The target is a DUF1566 domain-containing protein from Micrococcaceae.

Target sequence: MTNIQIARVIELKPTRLADGLPEERCVRTEEARAALPAGTITIGADDCCAVATGDGTFTDTGLAGSFPADESVVLPAYIVAGPGLPALIPGQNTVLHSQHEADQARDEFYAVDANGALFSWWSDEESSGTFRWVTAGQSEPAQPAFPVIAWC

Starting minibinder: MIRFYVEDNKLWMERDGERRFLAELSEDQAARMVEALRAFDLSDDTPYRLKNGIEITEFQVVKLALKVVFNPGKEIRLA

Predicted starting complex, target first:
């Protein structure tokens, strides 16, 4: 009997890493990932966003602290925004001008705020339908500066 | 070895005998996180990968579990 190791396959919603994105926003190597300047926002191949700290580590929305790049960002990754790079969201996105508009959303999303910071709009409790903002590098709630560019 | 676990409604990571706080969870989120961690705490010989064939680490699986815990209606399927 051949001992075959069966890898687990994780299904994700369709990724937005897509054709037609500028090559300068594509991160394909460990060296390029480690060199990203502080404040760079990435979408990894796992559809998770993270923010570079500038020293080869990354922060994630809703998690305290930072983590090594090879633990945080799955290659190939896409640069959403960063120093000198305006936000460019591949695929469907919308601009939300106020908390009132954000409150109309009934699902989670990522957002880049007016200061270029990454946020998530996450469910606080399933039964109540309550949501809150979290940002990269901390677990406690935070508040974005509107307008935000949001996507899911 | 890295371990992830929930204690006192907090998500912890333990590495090299030291633990660090990752996130505060509600009671409901903590229960769902325990279930997610148990579902992903399988044989040491089974690597994780995305549907497109890219292999990922256990930490990256835990980050995906957090997306599920914080976003009711999202699912992560193991195949």
């Amino acid at each position: 009997m051949t001992n075959i190791q069966i890898a687990r396959v994780i299904e994700l919603k369709p990724t937005r890493l897509a054709d037609g994105l500028p090559e300068e926003r594509c991160v394909r190597t460990e060296e390029a990932r480690a060199a990203l300047p502080a404040g760079t926002i990435t979408i990894g191949a796992d559809d998770c966003c993270a923010v570079a700290t500038g020293d080869g580590t990354f922060t994630d929305t809703g998690l305290a602290g930072s983590f090594p790049a090879d633990e945080s960002v799955v290659l190939p990754a896409y640069i959403v925004a960063g120093p000198g790079l305006p936000a460019l969201i591949p695929g469907q996105n919308t601009v939300l001008h106020s908390q009132h508009e954000a409150d109309q959303a009934r699902d989670e999303f990522y957002a880049v705020d007016a200061n270029g910071a990454l946020f998530s709009w996450w469910s606080d409790e399933e039964s109540s339908g309550t949501f809150r903002w979290v940002t990269a590098g901390q677990s406690e709630p935070a508040q974005p500066a509107f307008p935000v560019i949001a996507w899911c | 070895m890295i371990r992830f676990y929930v204690e006192d409604n907090k998500l912890w990571m333990e590495r090299d005998g030291e633990r660090r706080f990752l996130a505060e969870l509600s009671e409901d989120q903590a229960a769902r996180m325990v279930e997610a961690l148990r579902a992903f705490d399988l044989s040491d010989d089974t690597p994780y990968r995305l549907k497109n064939g890219i292999e990922i680490t256990e930490f990256q699986v835990v980050k995906l579990a957090l997306k599920v815990v914080f976003n009711p209606g999202k699912e992560i399927r193991l195949a």

All structures and binding outcomes here are computed predictions, not measurements.

## Mutant 1

Would F59L, Q60R and I76L be preferred over the working design, initially the starting minibinder?

Result: No, the working design is predicted to bind better and stays. In the second helix, R60 gains a salt bridge to target D46 but gives up glutamine's packing against target E71 and V74. L59 keeps phenylalanine's partners, and loop position 76 remains peripheral. Binder K63 loses its hydrogen bond to target S72, so the new ion pair may not repay the disruption.

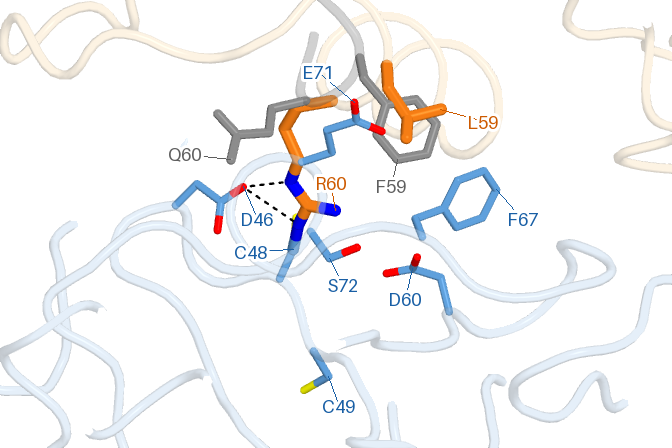
Q60R and F59L near target D46, F67 and E71, with old side chains gray, new ones orange and target residues blue. The close-ups each come from a single predicted structure, whose polar contacts are dashed; the discussion ignores those that don't recur across predictions.

## Mutant 2

True or false: P47E, L50I and K63R would outperform the working design.

Result: False, the mutant is predicted to underperform. R63 preserves lysine's salt bridge to target D60. However, E47 loses proline's backbone pairing with target R8, and I50, in the fourth strand, loses leucine's packing on target L12, A45 and D46. Loosening this strand is a plausible cause.

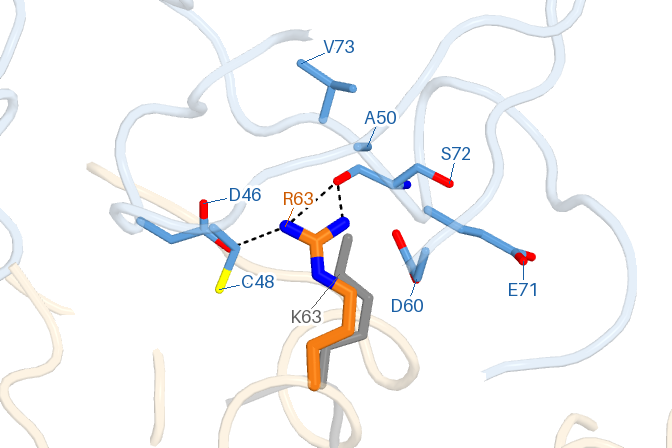
K63R near target C48, D60 and S72.

## Mutant 3

With L64P, F70H and L78M, would you expect a stronger or weaker binder?

Result: Much weaker, by prediction, with no reliable placement on the target. In the working design's second helix, L64 rests against target I10 and L12, and F70 against target W122; L78 is marginal. Proline probably disrupts the helix, and histidine offers a more polar ring.

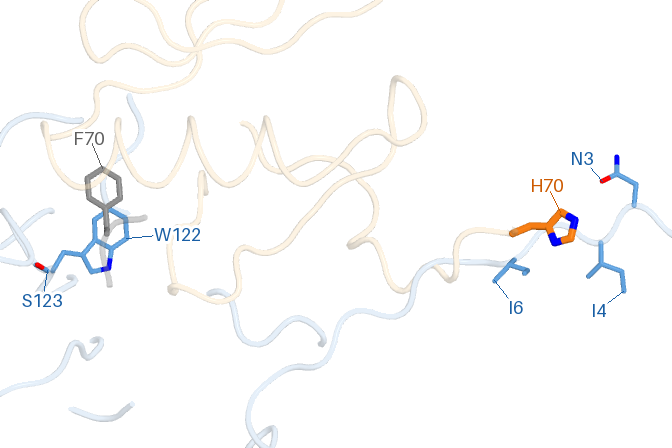
F70H near target W122 and S123, overlaid on the working design's pose.

## Mutant 4

Where does the I56L, N71E, R77K mutant stand relative to the working design?

Result: Ahead in predicted binding, so it becomes the working design. All the replacements lie in loops. L56 still touches target V74, and binder E71 still touches target E108. K77 exchanges arginine's salt bridge to target E11 for backbone pairing with it. That pairing may help, but no replacement can be credited alone.

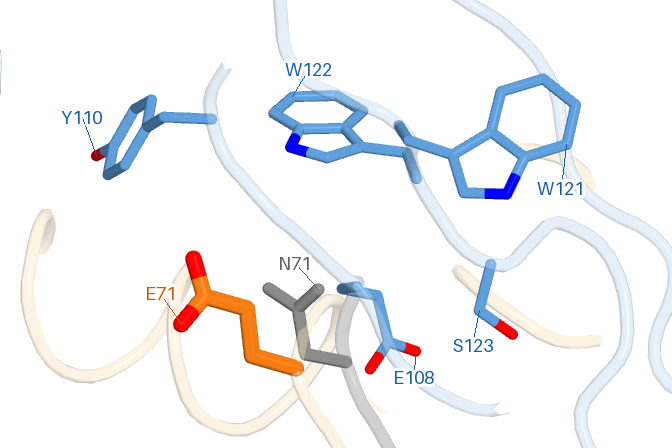
N71E near target E108, Y110 and W122.

## Mutant 5

Would R20W, P47Q and L64F be preferred over the working design?

Result: No, predicted binding is far worse, and no dependable complex emerges. R20, in the third strand, normally hydrogen-bonds to target S66 and lies against target F67. P47 pairs with the backbone of target R8, and L64 touches target I10. The bulky new rings may fit poorly, while glutamine removes proline's conformational restraint.

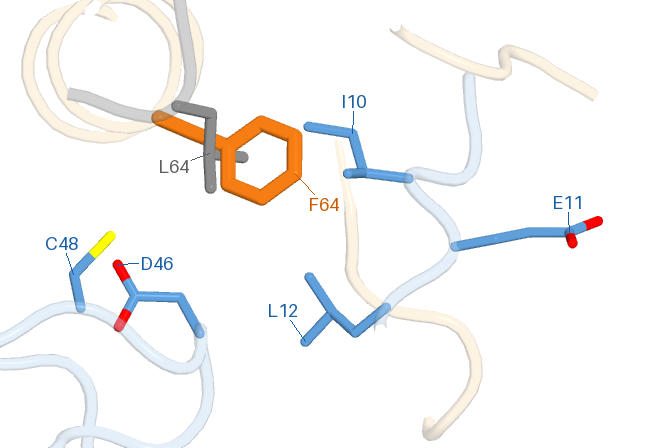
L64F near target I10, L12 and D46.

## Mutant 6

True or false: R15A, F21K and F40R would outperform the working design.

Result: False, the mutant is predicted to fall far short, without a credible docking arrangement. Alanine cannot make the salt bridge from R15, in the second strand, to target E71. The other replacements put charges where F21 meets target A64 and S139 and F40 meets target I10, probably sacrificing nonpolar packing.

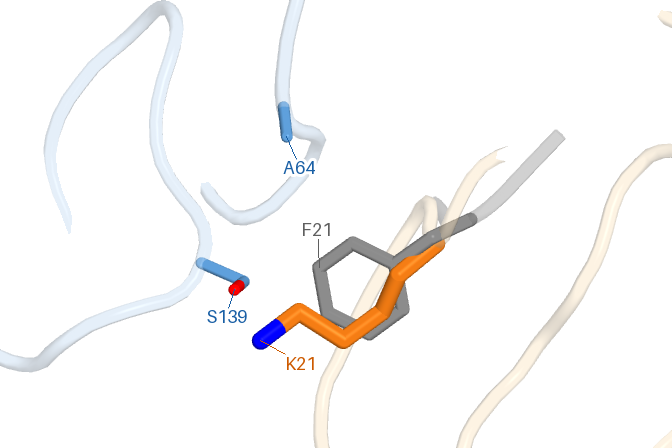
F21K near target A64 and S139.

## Mutant 7

With A23S and I76G, would you expect a stronger or weaker binder?

Result: Stronger, by prediction, and both replacements are carried forward. In the third strand, A23 only grazes the target, whereas serine's hydroxyl allows a hydrogen bond to the backbone of target G62. G76 removes a side chain that had little target contact. The new bond is a plausible benefit, though the replacements are not tested separately.

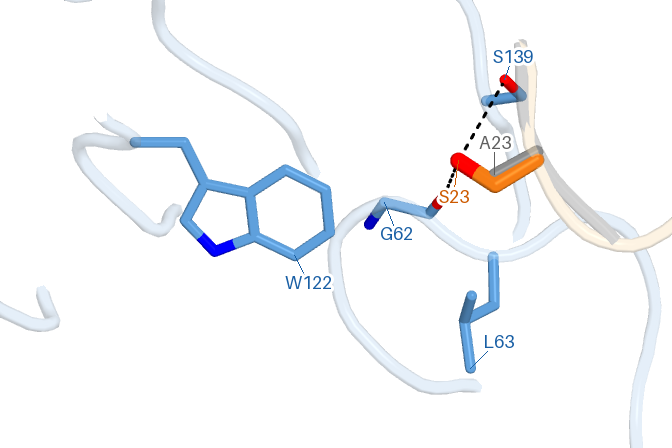
A23S near target G62, L63 and S139.

## Mutant 8

Where does the F59T, F70L, K77I mutant stand relative to the working design?

Result: Behind in predicted binding. T59 keeps target F67 and E71 but no longer reaches target D60, L63 or S72. L70 still touches target W122 but loses the backbone pairing with target S123. Position 77 has no lasting contact either way. Binder K63 also lets go of target S72, suggesting a less well seated second helix.

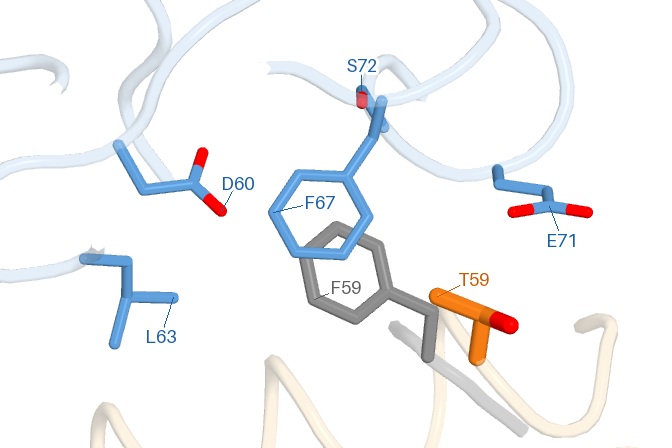
F59T near target D60, L63, F67, E71 and S72.

## Mutant 9

Would E24A, R49K and K63Q be preferred over the working design?

Result: No, predicted binding is far worse, with no trustworthy pose. Strand residues E24 and R49 bind through their backbones, which other side chains could in principle preserve. K63 forms a salt bridge with target D60 and hydrogen-bonds to target S72. Neutral glutamine cannot keep the ion pair, making it the likeliest suspect.

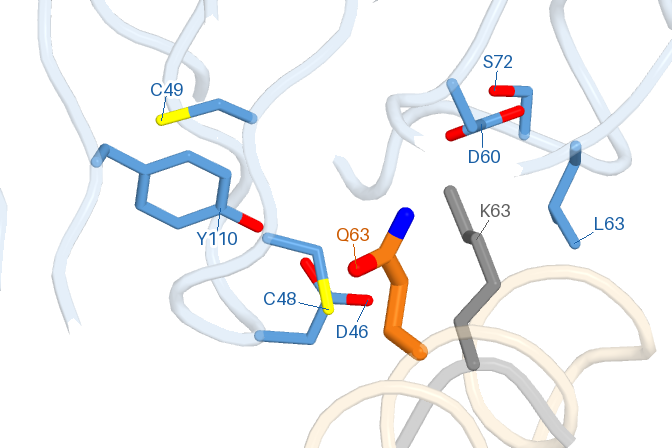
K63Q near target D60 and S72, overlaid on the working design's pose.

## Mutant 10

True or false: E24G, L64E and E71N would outperform the working design.

Result: False, the mutant is predicted to do far worse. E64 trades leucine's packing on target I10 for a probably repulsive approach to target D46. G24 loses the backbone hydrogen bonds to target R132 and S139. Binder N71 picks up contact with target E108, apparently too little to compensate.

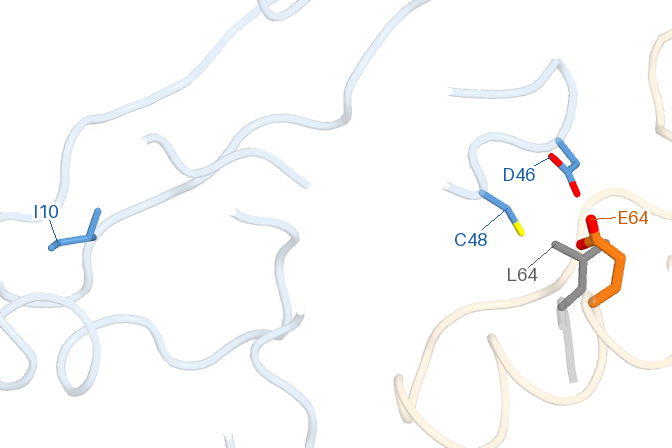
L64E near target I10, D46 and C48.

## Mutant 11

With Q60Y and K63I, would you expect a stronger or weaker binder?

Result: Much weaker, by prediction, and its position on the target is uncertain. Q60 ordinarily hydrogen-bonds to the backbone of target E71 and touches target V74, where tyrosine may be too bulky. Isoleucine cannot reproduce the polar bonds from K63 to target D60 and S72. This helix face seems to need its polar side chains.

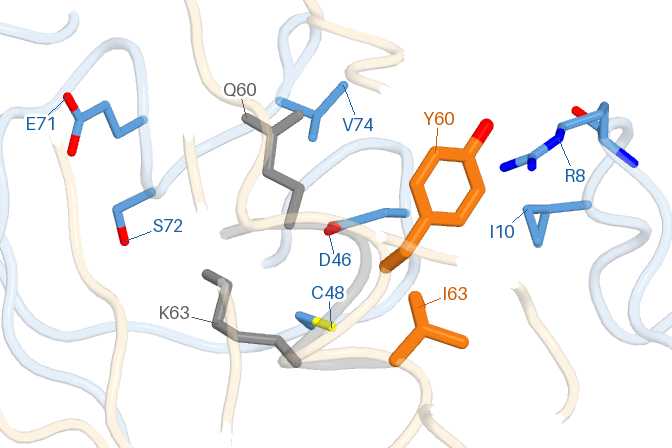
Q60Y and K63I near target D46, E71, S72 and V74, overlaid on the working design's pose.

## Mutant 12

Where does the S23N, F40I, E71K mutant stand relative to the working design?

Result: Far behind in predicted binding. N23 keeps the bond to target G62, and K71 gains a salt bridge to target D107. However, I40 loses the backbone bond to target R8, and binder E24 loses its bonds to target R132 and S139. The larger N23 may displace its neighbor, but the contacts do not clearly explain so large a drop.

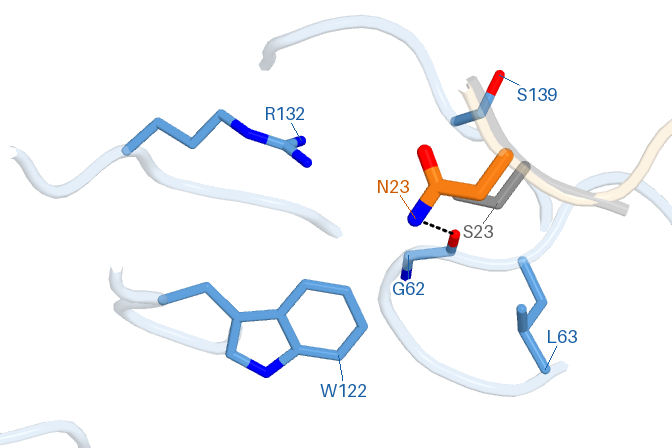
S23N near target G62, R132 and S139.

## Mutant 13

Would V68S and F70R be preferred over the working design?

Result: No, the working design is predicted to bind better. Neither valine nor serine at 68 makes lasting target contact. R70 still lies against target W122 but loses the backbone pairing with target S123. Phenylalanine may position the helix end better than a flexible, charged chain does.

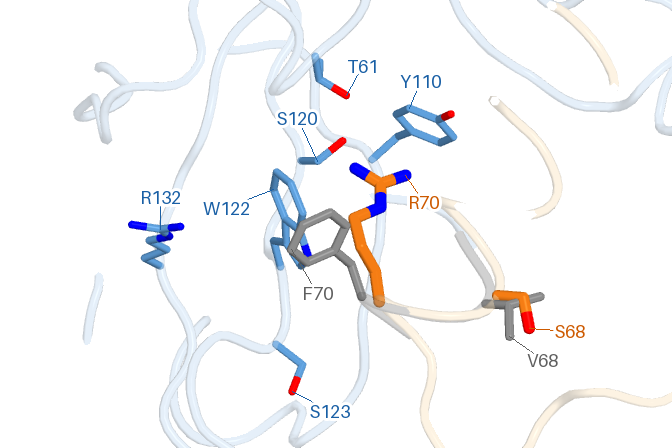
F70R and V68S near target W122, S123 and R132.

## Mutant 14

True or false: L66V and F70W would outperform the working design.

Result: False, the mutant is predicted to underperform. The shorter V66 loses leucine's contact with target L63. W70 keeps target W122 but, like leucine and arginine here, loses the pairing with target S123. An aromatic ring alone seems insufficient to preserve that geometry.

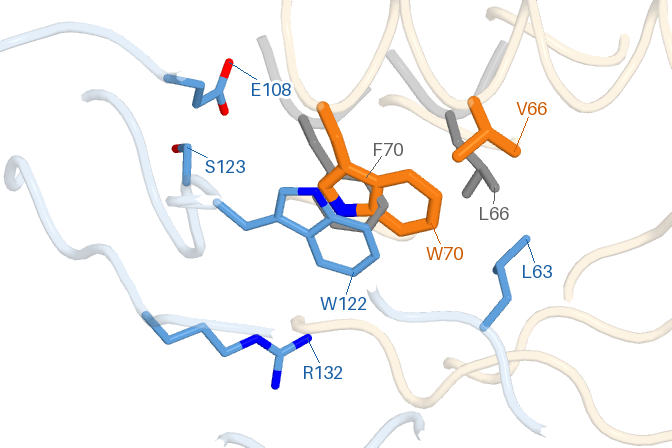
F70W and L66V near target L63, W122 and S123.

## Mutant 15

With L22Y, A39R and D41L, would you expect a stronger or weaker binder?

Result: Much weaker, by prediction, with no convincing bound arrangement. L22, in the third strand, pairs with the backbone of target A64 and rests on target F67. A39 skims the target's N-terminal segment, and loop residue D41 makes a backbone bond to target R8. The larger or more hydrophobic substitutes may disturb either patch.

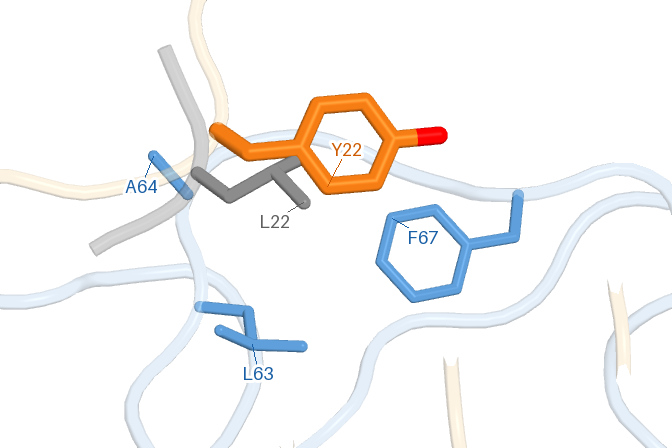
L22Y near target L63, A64 and F67.

## Mutant 16

Where does the R15L, L22M, D41L mutant stand relative to the working design?

Result: Far behind in predicted binding, again without a reliable pose. L15 cannot form arginine's salt bridge to target E71, and methionine may fit target F67 less well than L22 does. D41L and a change at 22 both recur from the previous mutant, so their effects remain entangled.

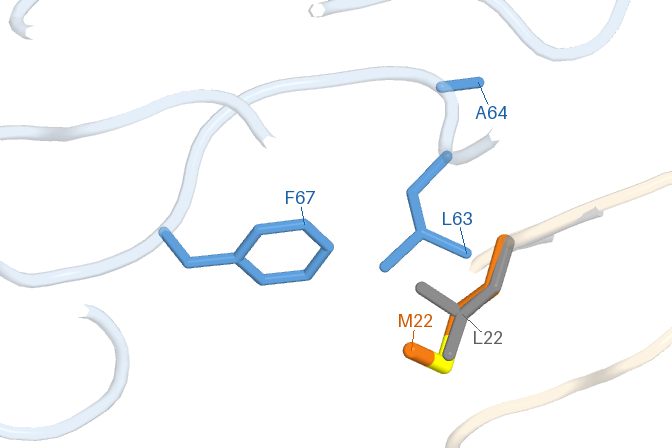
L22M near target L63, A64 and F67.

## Mutant 17

Would D28E, F59I and E75Y be preferred over the working design?

Result: Yes, the mutant is predicted to bind better and becomes the working design. In the first helix, the longer E28 reaches the backbone of target E126, despite nearby negative charges. Loop residue Y75 adds packing against target K13. I59 keeps only target F67 and E71, just as threonine did, so the gain may come from the other replacements or from the new backbone bonds between binder D44 and P47 and target R8.

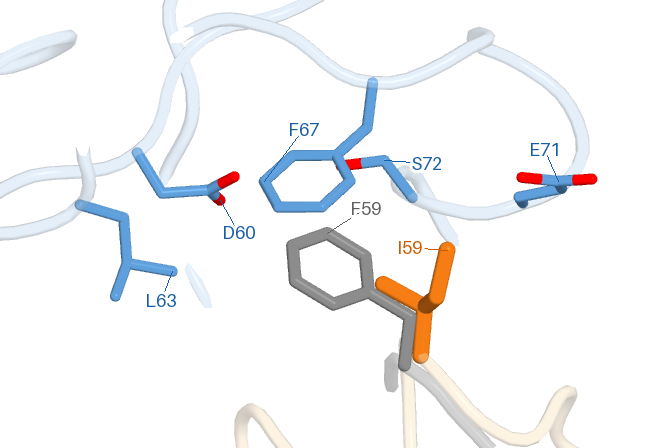
F59I near target L63, F67 and E71.

## Mutant 18

True or false: F21L, I59T and L64Y would outperform the working design.

Result: False, the mutant is predicted to underperform. L21 only brushes target A64 and loses target S139, while T59 loses target F67. Y64 adds target L12 to its contact with target I10, but that apparently does not offset the lost packing.

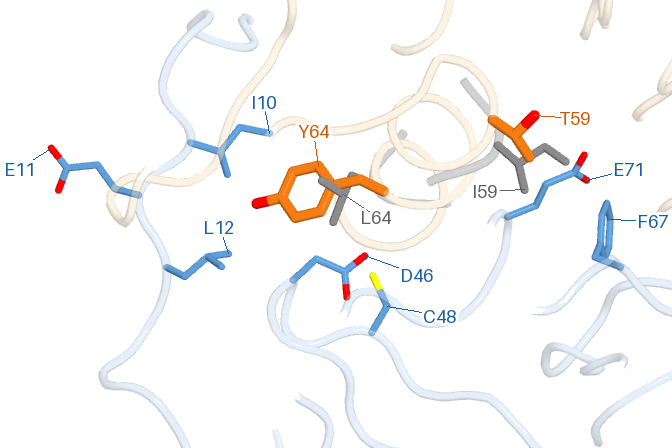
L64Y and I59T near target I10, L12, F67 and E71.

## What the predictions favor

The best design is mutant 17, which carries A23S, D28E, I56L, F59I, N71E, E75Y, I76G and R77K. Its interface is confidently modelled, and it is predicted to bind far better than the start.

Final sequence: MIRFYVEDNKLWMERDGERRFLSELSEEQAARMVEALRAFDLSDDTPYRLKNGIELTEIQVVKLALKVVFEPGKYGKLA

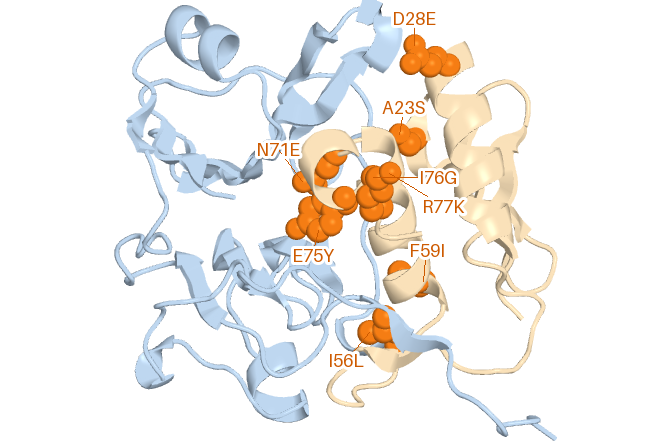
The final complex, with the target pale blue, the binder pale orange and side chains that differ from the start as orange spheres.

Because replacements come in groups, preferences at single positions are inferences. The predictions favor backbone pairing from binder P47, R49 and K51 to target R8 and I10, and from binder L22 to target A64. Nonpolar packing comes from binder F21 on target A64, L22 and I59 on target F67, L50 on target L12, L64 on target I10, L66 on target L63, and F70 on target W122.

They also favor well-placed polar groups: binder K63 against target D60 and S72, R15 against target E71, Q60 beside target E71 and V74, and a small S23 bonding to target G62. Binder Y75 offers extra packing on target K13.

The predictions argue against removing the positive charge at binder position 15 or 63, putting proline or an acid at 64, replacing F21 or F70, and accepting a new salt bridge at the cost of established packing and backbone bonds.